Client: The target is the RlpA-like protein double-psi beta-barrel domain-containing protein from Ceratobasidium: MFSKVFAVATALVGAGSMLTGAAALPANITESAIAARAIDPAGTHTGQLTYFEIGLGACGWWNRNDEWVAAISHELYDNYPGYAGGNPNNNPVCGRTASITYGGKTITVGIVDRCEGCALWDVDLSPSAFQQFAPLASGRLYGATWHFN

The starting design is a 93-residue minibinder: QTTHRLVLRIRKKPGPPDDDDDDVDYEVQIMLLDPDGNITFMISKRFNKKPERDEILEAFREQLAQVGVTEEDFRRVLDLSKDNQRSLLIPLN

Co-folded model of the target and the binder:
Amino acid sequence: MFSKVFAVATALVGAGSMLTGAAALPANITESAIAARAIDPAGTHTGQLTYFEIGLGACGWWNRNDEWVAAISHELYDNYPGYAGGNPNNNPVCGRTASITYGGKTITVGIVDRCEGCALWDVDLSPSAFQQFAPLASGRLYGATWHFN
Amino acid sequence: QTTHRLVLRIRKKPGPPDDDDDDVDYEVQIMLLDPDGNITFMISKRFNKKPERDEILEAFREQLAQVGVTEEDFRRVLDLSKDNQRSLLIPLN
């Protein structure tokens, strides 16, 4: 997990370094507190749907393309409430499901993986889950809504 | 010394239509699993083009050395097959 922590640490590695250039951080903000803030997963999200070849995911499970599973963005995964870092398998998001709606159709997928190339609320689906909404040739679907169950 | 599974995974993600070249097209991910199946190490890197074998070797060299994966074992997993996901059992501390 060393490189994953890097994205958080770039802001916070400055904790020691920011003592040099900055006058103290504003009284009501510290760099650590800002960077450590978890992302709230509640509510309905809007994002893009893509697909990818399924295999071993960040949750430590071996899944297949014919299962309805998904990856969430690295930013959401790494900042998910209750995730302490370290062992990737120990993220509380692992094993949750999400209901995804596109074009008036709703499916439920299991969260099994982390997507490095996704924007915050995008969802990267198994091919079989994506095909419930559109042919694979569509590539990317815009304006899907989803929520954790 | 225990046996770990070294997993290499290359994934291509479809890019947006009619967009700039700044979208990530490929993700290379390397994972180590302990004998119980827990991931003890994971690293991912994005590439704007399909990476060549030597580009993958260089991109991960330092991080894999830090966790005790030899370059020989890394080459072996890269050369094991043409599949986008492949793995090799290796001995680690």
């Amino acid at each position: 997990m060393f490189s994953k922590v890097f994205a958080v640490a770039t802001a916070l590695v400055g904790a020691g370094s920011m003592l040099t250039g900055a006058a103290a951080l504003p009284a009501n903000i510290t760099e650590s507190a800002i960077a450590a803030r978890a992302i709230d997963p509640a509510g309905t999200h809007t994002g893009q749907l893509t697909y990818f070849e399924i295999g071993l995911g960040a949750c430590g499970w071996w899944n297949r393309n014919d299962e309805w599973v998904a990856a969430i963005s690295h930013e959401l995964y790494d900042n998910y409430p209750g995730y302490a870092g370290g062992n990737p398998n120990n993220n509380p998001v692992c094993g949750r499901t999400a209901s995804i709606t596109y074009g008036g159709k709703t499916i439920t997928v299991g969260i099994v993986d982390r997507c490095e190339g996704c924007a915050l609320w995008d969802v990267d689906l198994s091919p079989s889950a994506f095909q419930q909404f559109a042919p694979l040739a569509s590539g990317r679907l815009y304006g899907a809504t989803w929520h954790f169950n | 010394q225990t046996t770990h599974r070294l997993v290499l995974r290359i994934r291509k993600k479809p890019g947006p239509p009619d967009d700039d070249d700044d979208d990530v097209d490929y993700e290379v991910q390397i994972m180590l699993l302990d004998p119980d199946g827990n991931i003890t190490f994971m690293i991912s890197k994005r590439f704007n083009k399909k990476p060549e074998r030597d580009e993958i070797l260089e991109a991960f060299r330092e991080q894999l050395a830090q966790v005790g994966v030899t370059e020989e074992d890394f080459r072996r997993v890269l050369d094991l097959s043409k599949d986008n996901q492949r793995s090799l059992l290796i001995p680690l501390n």

How does it sit?

Consultant: The complexes are modelled, so every structure and binding outcome here is a prediction, not a measurement. The binder lays four strands against a site made largely of loops. Its Val7, Met31 and Leu33 gather around target Leu56, while its Arg9 and Arg11 form salt bridges with target Asp113. Binder Glu27, Ser44 and Arg46 meet target Glu116, and the binder's loops add further contacts. Each variant is compared with the reference, the best design so far.

Client: Binder Lys13 touches target Thr50 and hydrogen-bonds to the Gly117 backbone; binder Glu27 lies against target Glu116. What do Lys13His and Glu27Met do to complex formation?

Consultant: Complex formation is predicted to be disfavoured. The variant has no reliable placement, so its contacts cannot be read, and neither edit can be blamed alone. The starting design remains the reference.

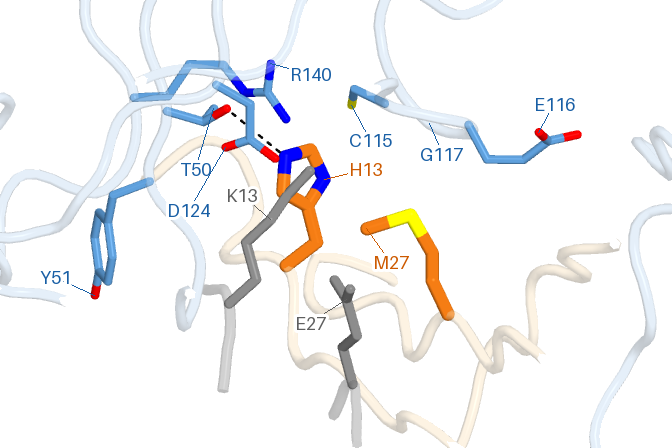
Lys13His and Glu27Met near target Thr50, Glu116 and Gly117, with old side chains gray, new ones orange and target residues blue. Throughout, dashed lines are the polar contacts of just the one model drawn; the description keeps to bonds found in a majority of the models.

Client: Binder Leu33 touches target Leu56, while Asp73, in the binder's second helix, has no lasting contact. How do Leu33Met and Asp73Ile affect affinity?

Consultant: Predicted affinity increases, and both edits enter the reference. Met33 keeps target Leu56 and adds Gly60, while Ile73 stays unengaged. Binder Lys13 loses target Thr50, and binder Ile39 stops resting against target Asn89. Methionine's longer reach may explain the gain, though the edits are not separated.

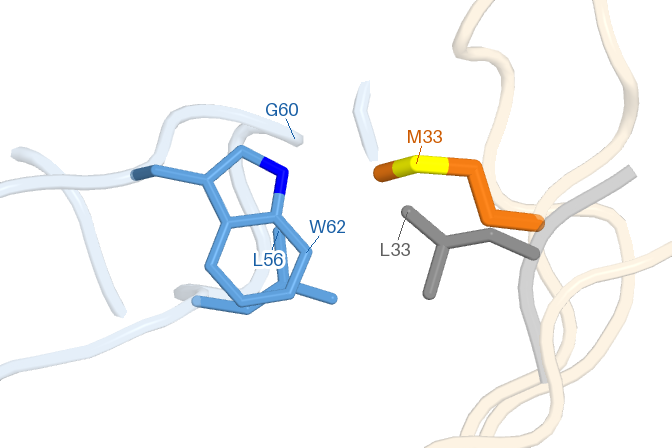
Leu33Met beside target Leu56, Gly60 and Trp62.

Client: Binder Glu27 now hydrogen-bonds to the target's Glu116 backbone; binder Gln85 bonds to the target's Leu56 backbone and touches Gly55. Are Glu27Asp and Gln85Ile tolerated without loss of affinity?

Consultant: No, predicted affinity drops. Asp27 keeps the contacts with target Glu116, but Ile85 only grazes target Glu53, Ile54 and Gly55. Isoleucine's side chain cannot hydrogen-bond, a plausible cost, although the shorter aspartate may also contribute.

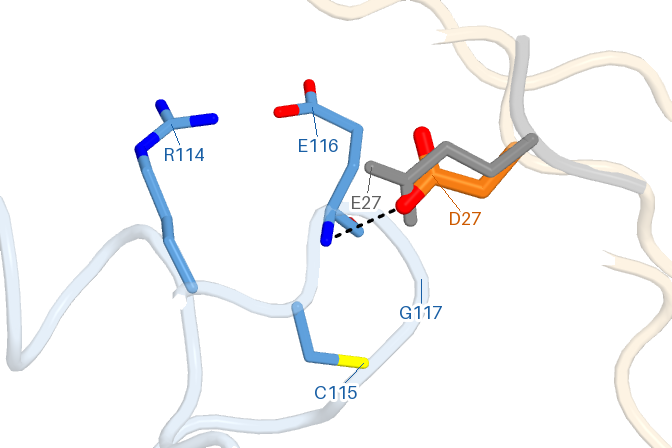
Glu27Asp beside target Cys115, Glu116 and Gly117.

Client: Pro91, on the binder's fourth strand, makes no sustained target contact. What is the outcome of Pro91Leu?

Consultant: It is predicted to leave complex formation essentially unaffected. Leucine finds no partner either, probably because this position lies outside the interface. The reference keeps proline.

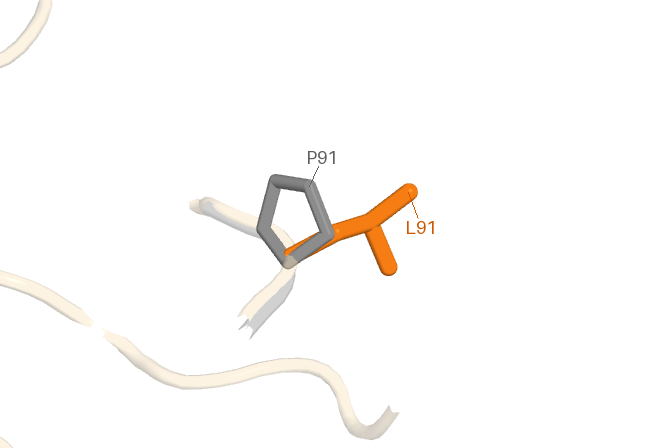
Pro91Leu, with the old binder laid onto the new pose and no target residue close enough to draw.

Client: Binder Lys13 now touches target Cys115 and Gly117, and binder Met33 covers target Leu56 and Gly60. What is the effect of Lys13Tyr with Met33Ser?

Consultant: Modelled affinity decreases. Tyr13 keeps those neighbours and bonds to the target's Gly117 backbone, but Ser33 hardly reaches target Leu56. The binder shifts, losing its Arg9 hydrogen bonds to the target backbone and its Arg11 salt bridge to target Asp113. Small, polar serine may undermine the hydrophobic patch, though tyrosine could share the blame.

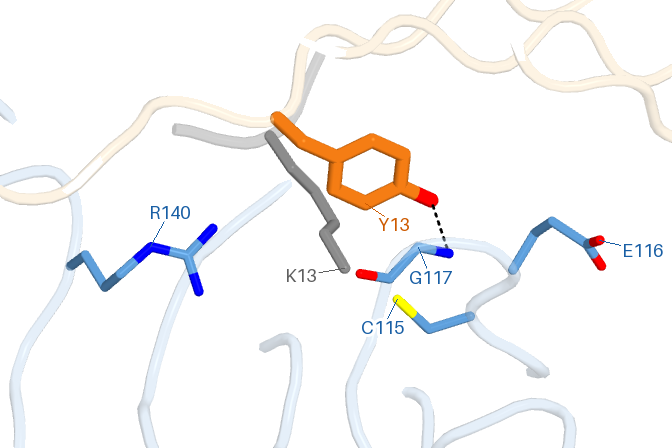
Lys13Tyr near target Cys115, Gly117 and Arg140, with the old binder laid onto the new pose.

Client: Binder Asn38, in a loop, skims target Asn87 and Asn89; Arg46, on the binder's third strand, rests against target Glu116 and Gly117. Are Asn38Tyr and Arg46Glu tolerated?

Consultant: No, a large loss of affinity is predicted, and no dependable bound arrangement emerges. Putting a negative charge beside target Glu116 could cause repulsion, but the bulky tyrosine may matter too.

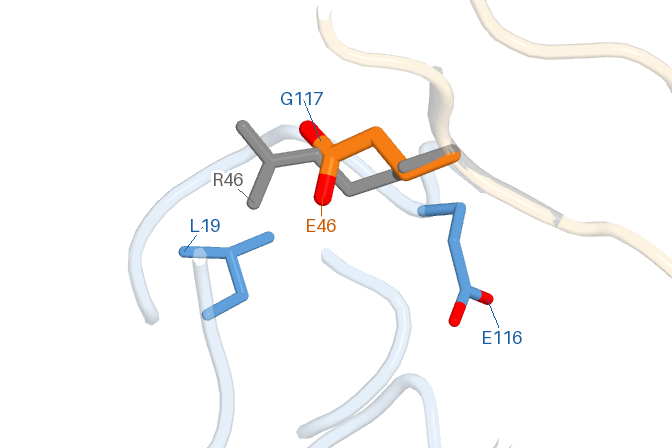
Arg46Glu near target Glu116 and Gly117, with the variant laid onto the earlier design's pose.

Client: Met31, on the binder's second strand, contacts target Leu56. What happens with Met31Leu plus Asn38His, at that lightly engaged loop position?

Consultant: Complex formation is predicted to be strongly disfavoured, with the binder's position uncertain. Branched leucine might fit against target Leu56 less well than flexible methionine, but its effect cannot be separated from histidine's.

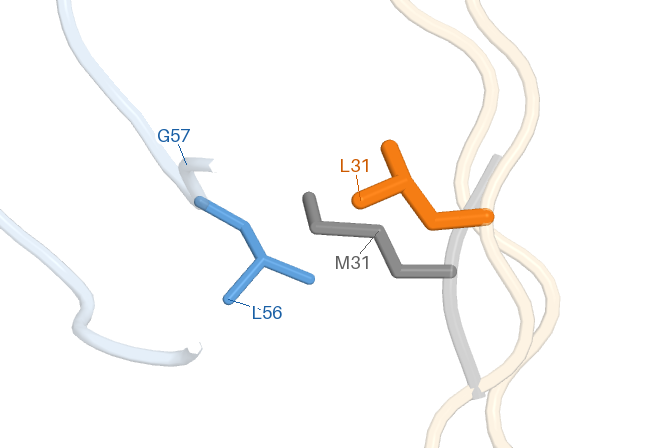
Met31Leu beside target Leu56 and Gly57.

Client: How does Met31Trp alone, at the same contact with target Leu56, affect affinity?

Consultant: Expected affinity decreases sharply, and there is no trustworthy complex to inspect. The large ring probably crowds this spot. Together with the leucine variant, it suggests that shape matters here as well as hydrophobicity.

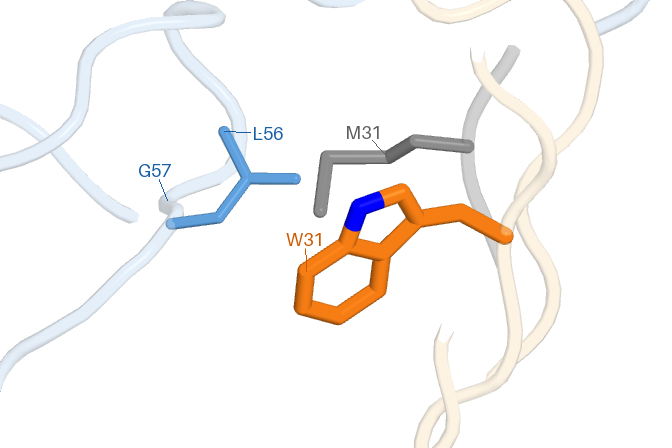
Met31Trp beside target Leu56 and Gly57.

Client: On the binder's first strand, Arg9 touches target Phe52, bonds to the Glu53 and Leu56 backbones and pairs with Asp113. Binder Lys12 brushes target Tyr51. Are Arg9Lys and Lys12Leu tolerated?

Consultant: Yes, with predicted affinity about unchanged. Lys9 retains the salt bridge and the bond to target Leu56, which may be the essential parts. Leu12 brushes target Tyr51 and Phe52, and binder Lys13 regains target Thr50. Neither edit is carried forward.

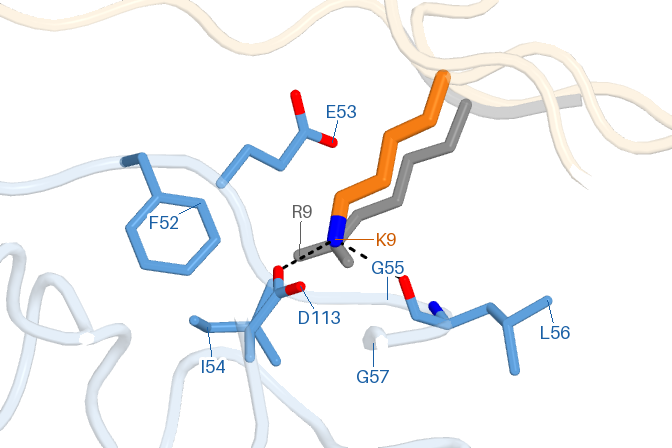
Arg9Lys among target Phe52, Glu53, Leu56 and Asp113.

Client: Binder Arg5 lies against target Trp62. Binder Pro14 nestles against target Tyr51 and Gly139, its backbone bonding to Arg140. What do Arg5Met and Pro14Phe do to complex formation?

Consultant: It is predicted to be heavily disfavoured, with no convincing docked position. Phenylalanine may disrupt a loop that proline holds in shape, or methionine may forfeit a cation–aromatic interaction with the tryptophan.

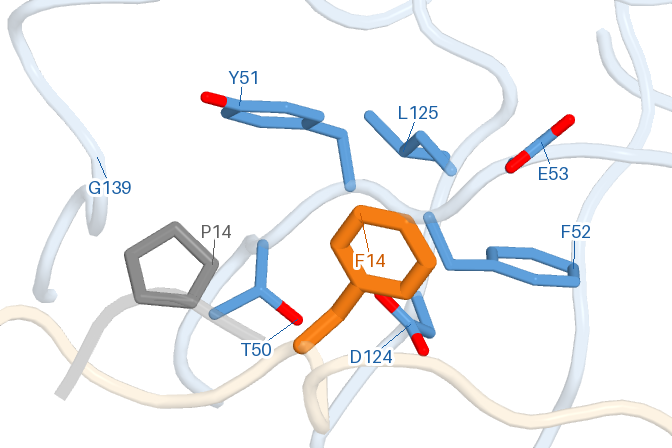
Pro14Phe near target Tyr51 and Gly139, with the variant laid onto the earlier design's pose.

Client: Arg86, on the binder's fourth strand, has no regular target partner. How does Arg86Gln affect affinity?

Consultant: Computed affinity decreases. Gln86 has no partner either, but binder Arg9 loses its bond to the target's Glu53 backbone. That bond also disappears without penalty in the Arg9Lys variant, so the contacts leave this result unexplained.

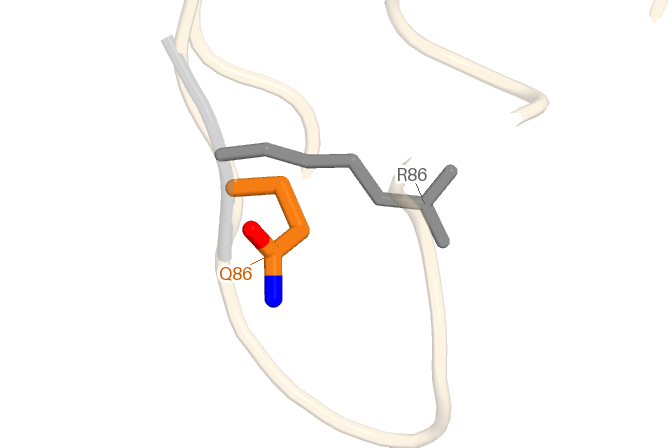
Arg86Gln, with no target residue near enough to draw.

Client: Asn84, in a binder loop, hydrogen-bonds to target Glu53. Is Asn84Asp tolerated?

Consultant: No, affinity is predicted to fall. Asp84 loses the contact, although binder Lys13 regains target Thr50. The likely cause is that aspartate replaces a hydrogen-bond donor with a charge that repels the glutamate.

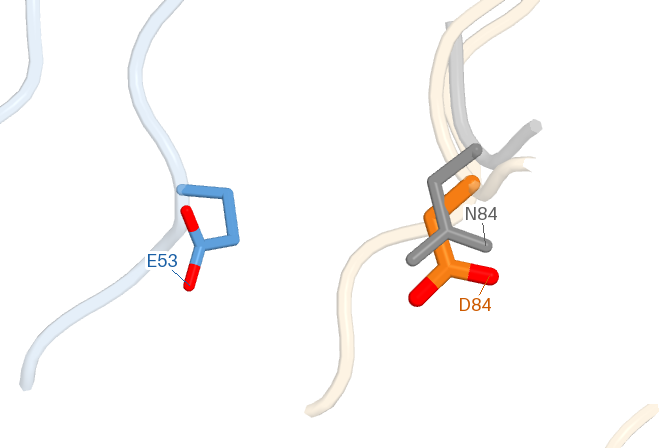
Asn84Asp beside target Glu53.

Client: Lys45, on the binder's third strand, has no persistent target contact. What is the outcome of Lys45Ser?

Consultant: Complex formation is predicted to be disfavoured. Ser45 makes faint contact with target Ser3, Lys4 and Val5, and binder Glu27 gains a bond to the target's Gly117 backbone. Neither change accounts for the decline.

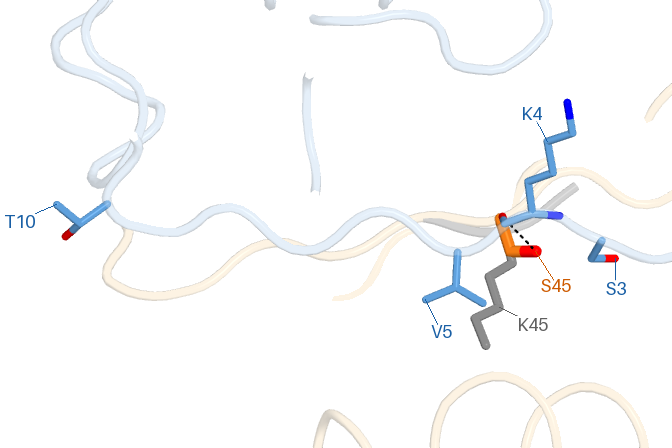
Lys45Ser near target Ser3, Lys4 and Val5.

Client: Binder Met33 still covers target Leu56 and Gly60, and binder Asn38 skims target Asn87 and Asn89. How do Met33Tyr and Asn38Asp affect affinity?

Consultant: Predicted affinity decreases greatly, and the binder cannot be placed with any certainty. A rigid ring may not fit where methionine does, or the new charge may be unwelcome. Every variant replacing binder Asn38 so far fares badly, but each carries another edit.

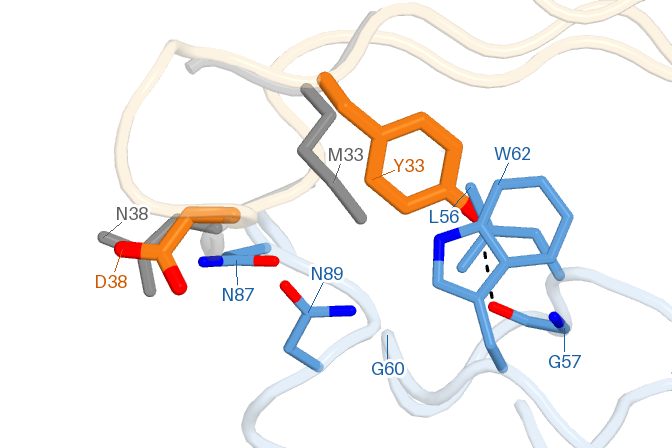
Met33Tyr and Asn38Asp near target Leu56, Gly60, Asn87 and Asn89.

Client: Binder Arg11 touches target Phe52, pairs with Asp113 and Asp124 and bonds to the Arg114 backbone. Binder Ser44 touches target Glu116. Are Arg11Lys and Ser44Thr tolerated?

Consultant: Yes, and predicted affinity even improves, so both join the reference. Lys11 keeps only target Phe52 and Asp113, and Thr44 stays against target Glu116. Binder Arg9 now also leans on target Gly55 and Leu56, and binder Glu27 gains a bond to the target's Gly117 backbone. Smaller lysine may let the sheet settle, or threonine may steady its strand; the credit cannot be divided.

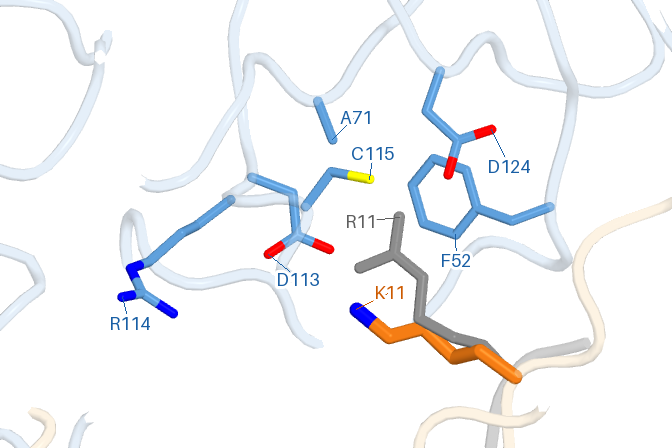
Arg11Lys among target Phe52, Asp113, Arg114 and Asp124.

Client: In this reference, binder Arg5 meets target Trp62, and binder Pro14 meets target Tyr51 and Gly139. What do Arg5His and Pro14Met do?

Consultant: They are predicted to disfavour complex formation. His5 scarcely reaches the tryptophan. Met14 keeps target Gly139 and makes a backbone bond to Arg140, but loses Tyr51. A new backbone bond from binder Gly37 to target Asn89 apparently cannot offset the reduced contact with those aromatic residues.

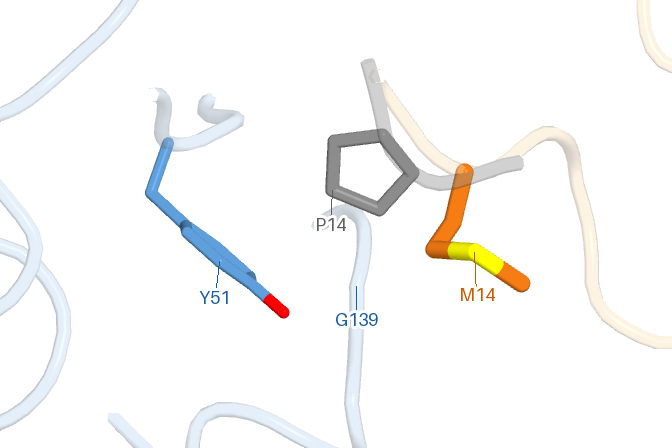
Pro14Met beside target Tyr51 and Gly139.

Client: Binder Lys13 now touches target Cys115 and sits near the similarly charged target Arg140. How does Lys13Arg affect affinity?

Consultant: Predicted affinity increases greatly, and this variant becomes the reference. Arg13 forms a salt bridge with target Asp124, hydrogen-bonds to Thr50 and the Gly117 backbone, and lies against Cys115 and Cys118. Its broad guanidinium group probably links partners that lysine cannot span, despite target Arg140 remaining close. Elsewhere, binder Met33 gains target Trp62, and binder Ile39 trades target Ala58 for Leu56 and Asn89.

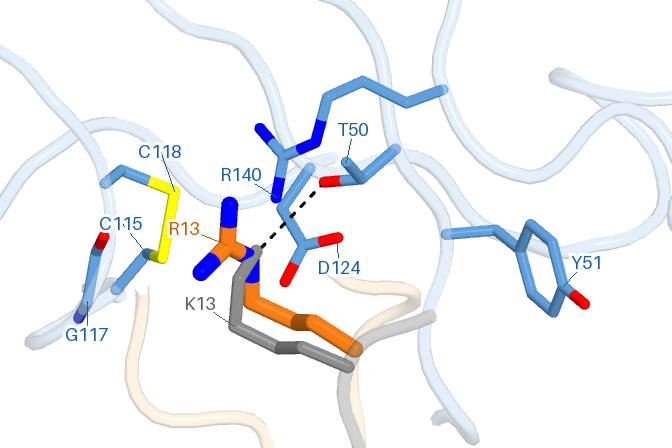
Lys13Arg among target Thr50, Cys115, Gly117, Cys118, Asp124 and Arg140.

Client: Binder Glu27 rests on target Glu116 and bonds to the backbones of Glu116 and Gly117. Is Glu27Asp tolerated by itself?

Consultant: No, modelled affinity falls steeply. Asp27 retains only the bond to target Gly117. Binder Asn38 loses a bond to target Asn89, and binder Ile39 swaps target Leu56 back for Ala58. With charge unchanged, shorter reach is the likely cause. Aspartate may therefore also have hurt when paired with Gln85Ile, although its contacts survive there.

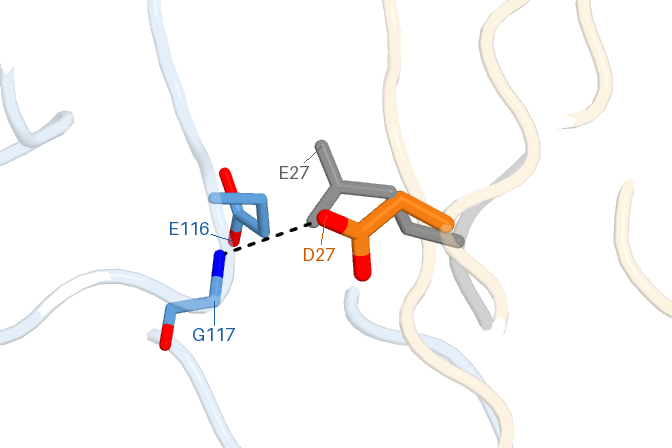
Glu27Asp beside target Glu116 and Gly117, with the old binder laid onto the new pose.

Client: Which design comes out best overall?

Consultant: The one carrying Arg11Lys, Lys13Arg, Leu33Met, Ser44Thr and Asp73Ile. It is predicted to bind far better than the start, with a confidently modelled interface: QTTHRLVLRIKKRPGPPDDDDDDVDYEVQIMLMDPDGNITFMITKRFNKKPERDEILEAFREQLAQVGVTEEIFRRVLDLSKDNQRSLLIPLN

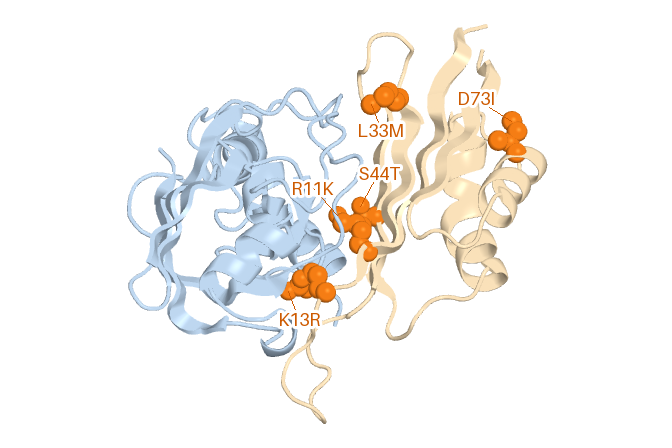
The final complex, with the target pale blue, the binder pale orange and side chains that differ from the start as orange spheres.

Client: What does this target want from a binder?

Consultant: The predictions favour positive side chains facing target Asp113 and Asp124. Arginine at binder position 13 gives the clearest gain, while lysine can serve at 9 and 11. Around target Leu56, they favour a hydrophobic patch of binder Val7, Met31, Met33 and Ile39, with flexible methionines apparently fitting best.

They also favour polar groups that reach their partners: binder Glu27 at the target's Glu116 and Gly117 backbones, binder Asn84 at target Glu53, and probably binder Gln85 at the target's Leu56 backbone. Binder Arg5, Pro14, Asn38, Thr44 and Arg46 look worth keeping, though that evidence comes from paired edits.

On the binder, the predictions argue against a bulky ring at 31, a shorter acid at 27 and a negative charge at 84, and less certainly against an acid at 46 or serine or tyrosine at 33. Even binder Lys45 and Arg86 deserve caution, since replacing either lowers predicted affinity despite their lack of lasting target contact.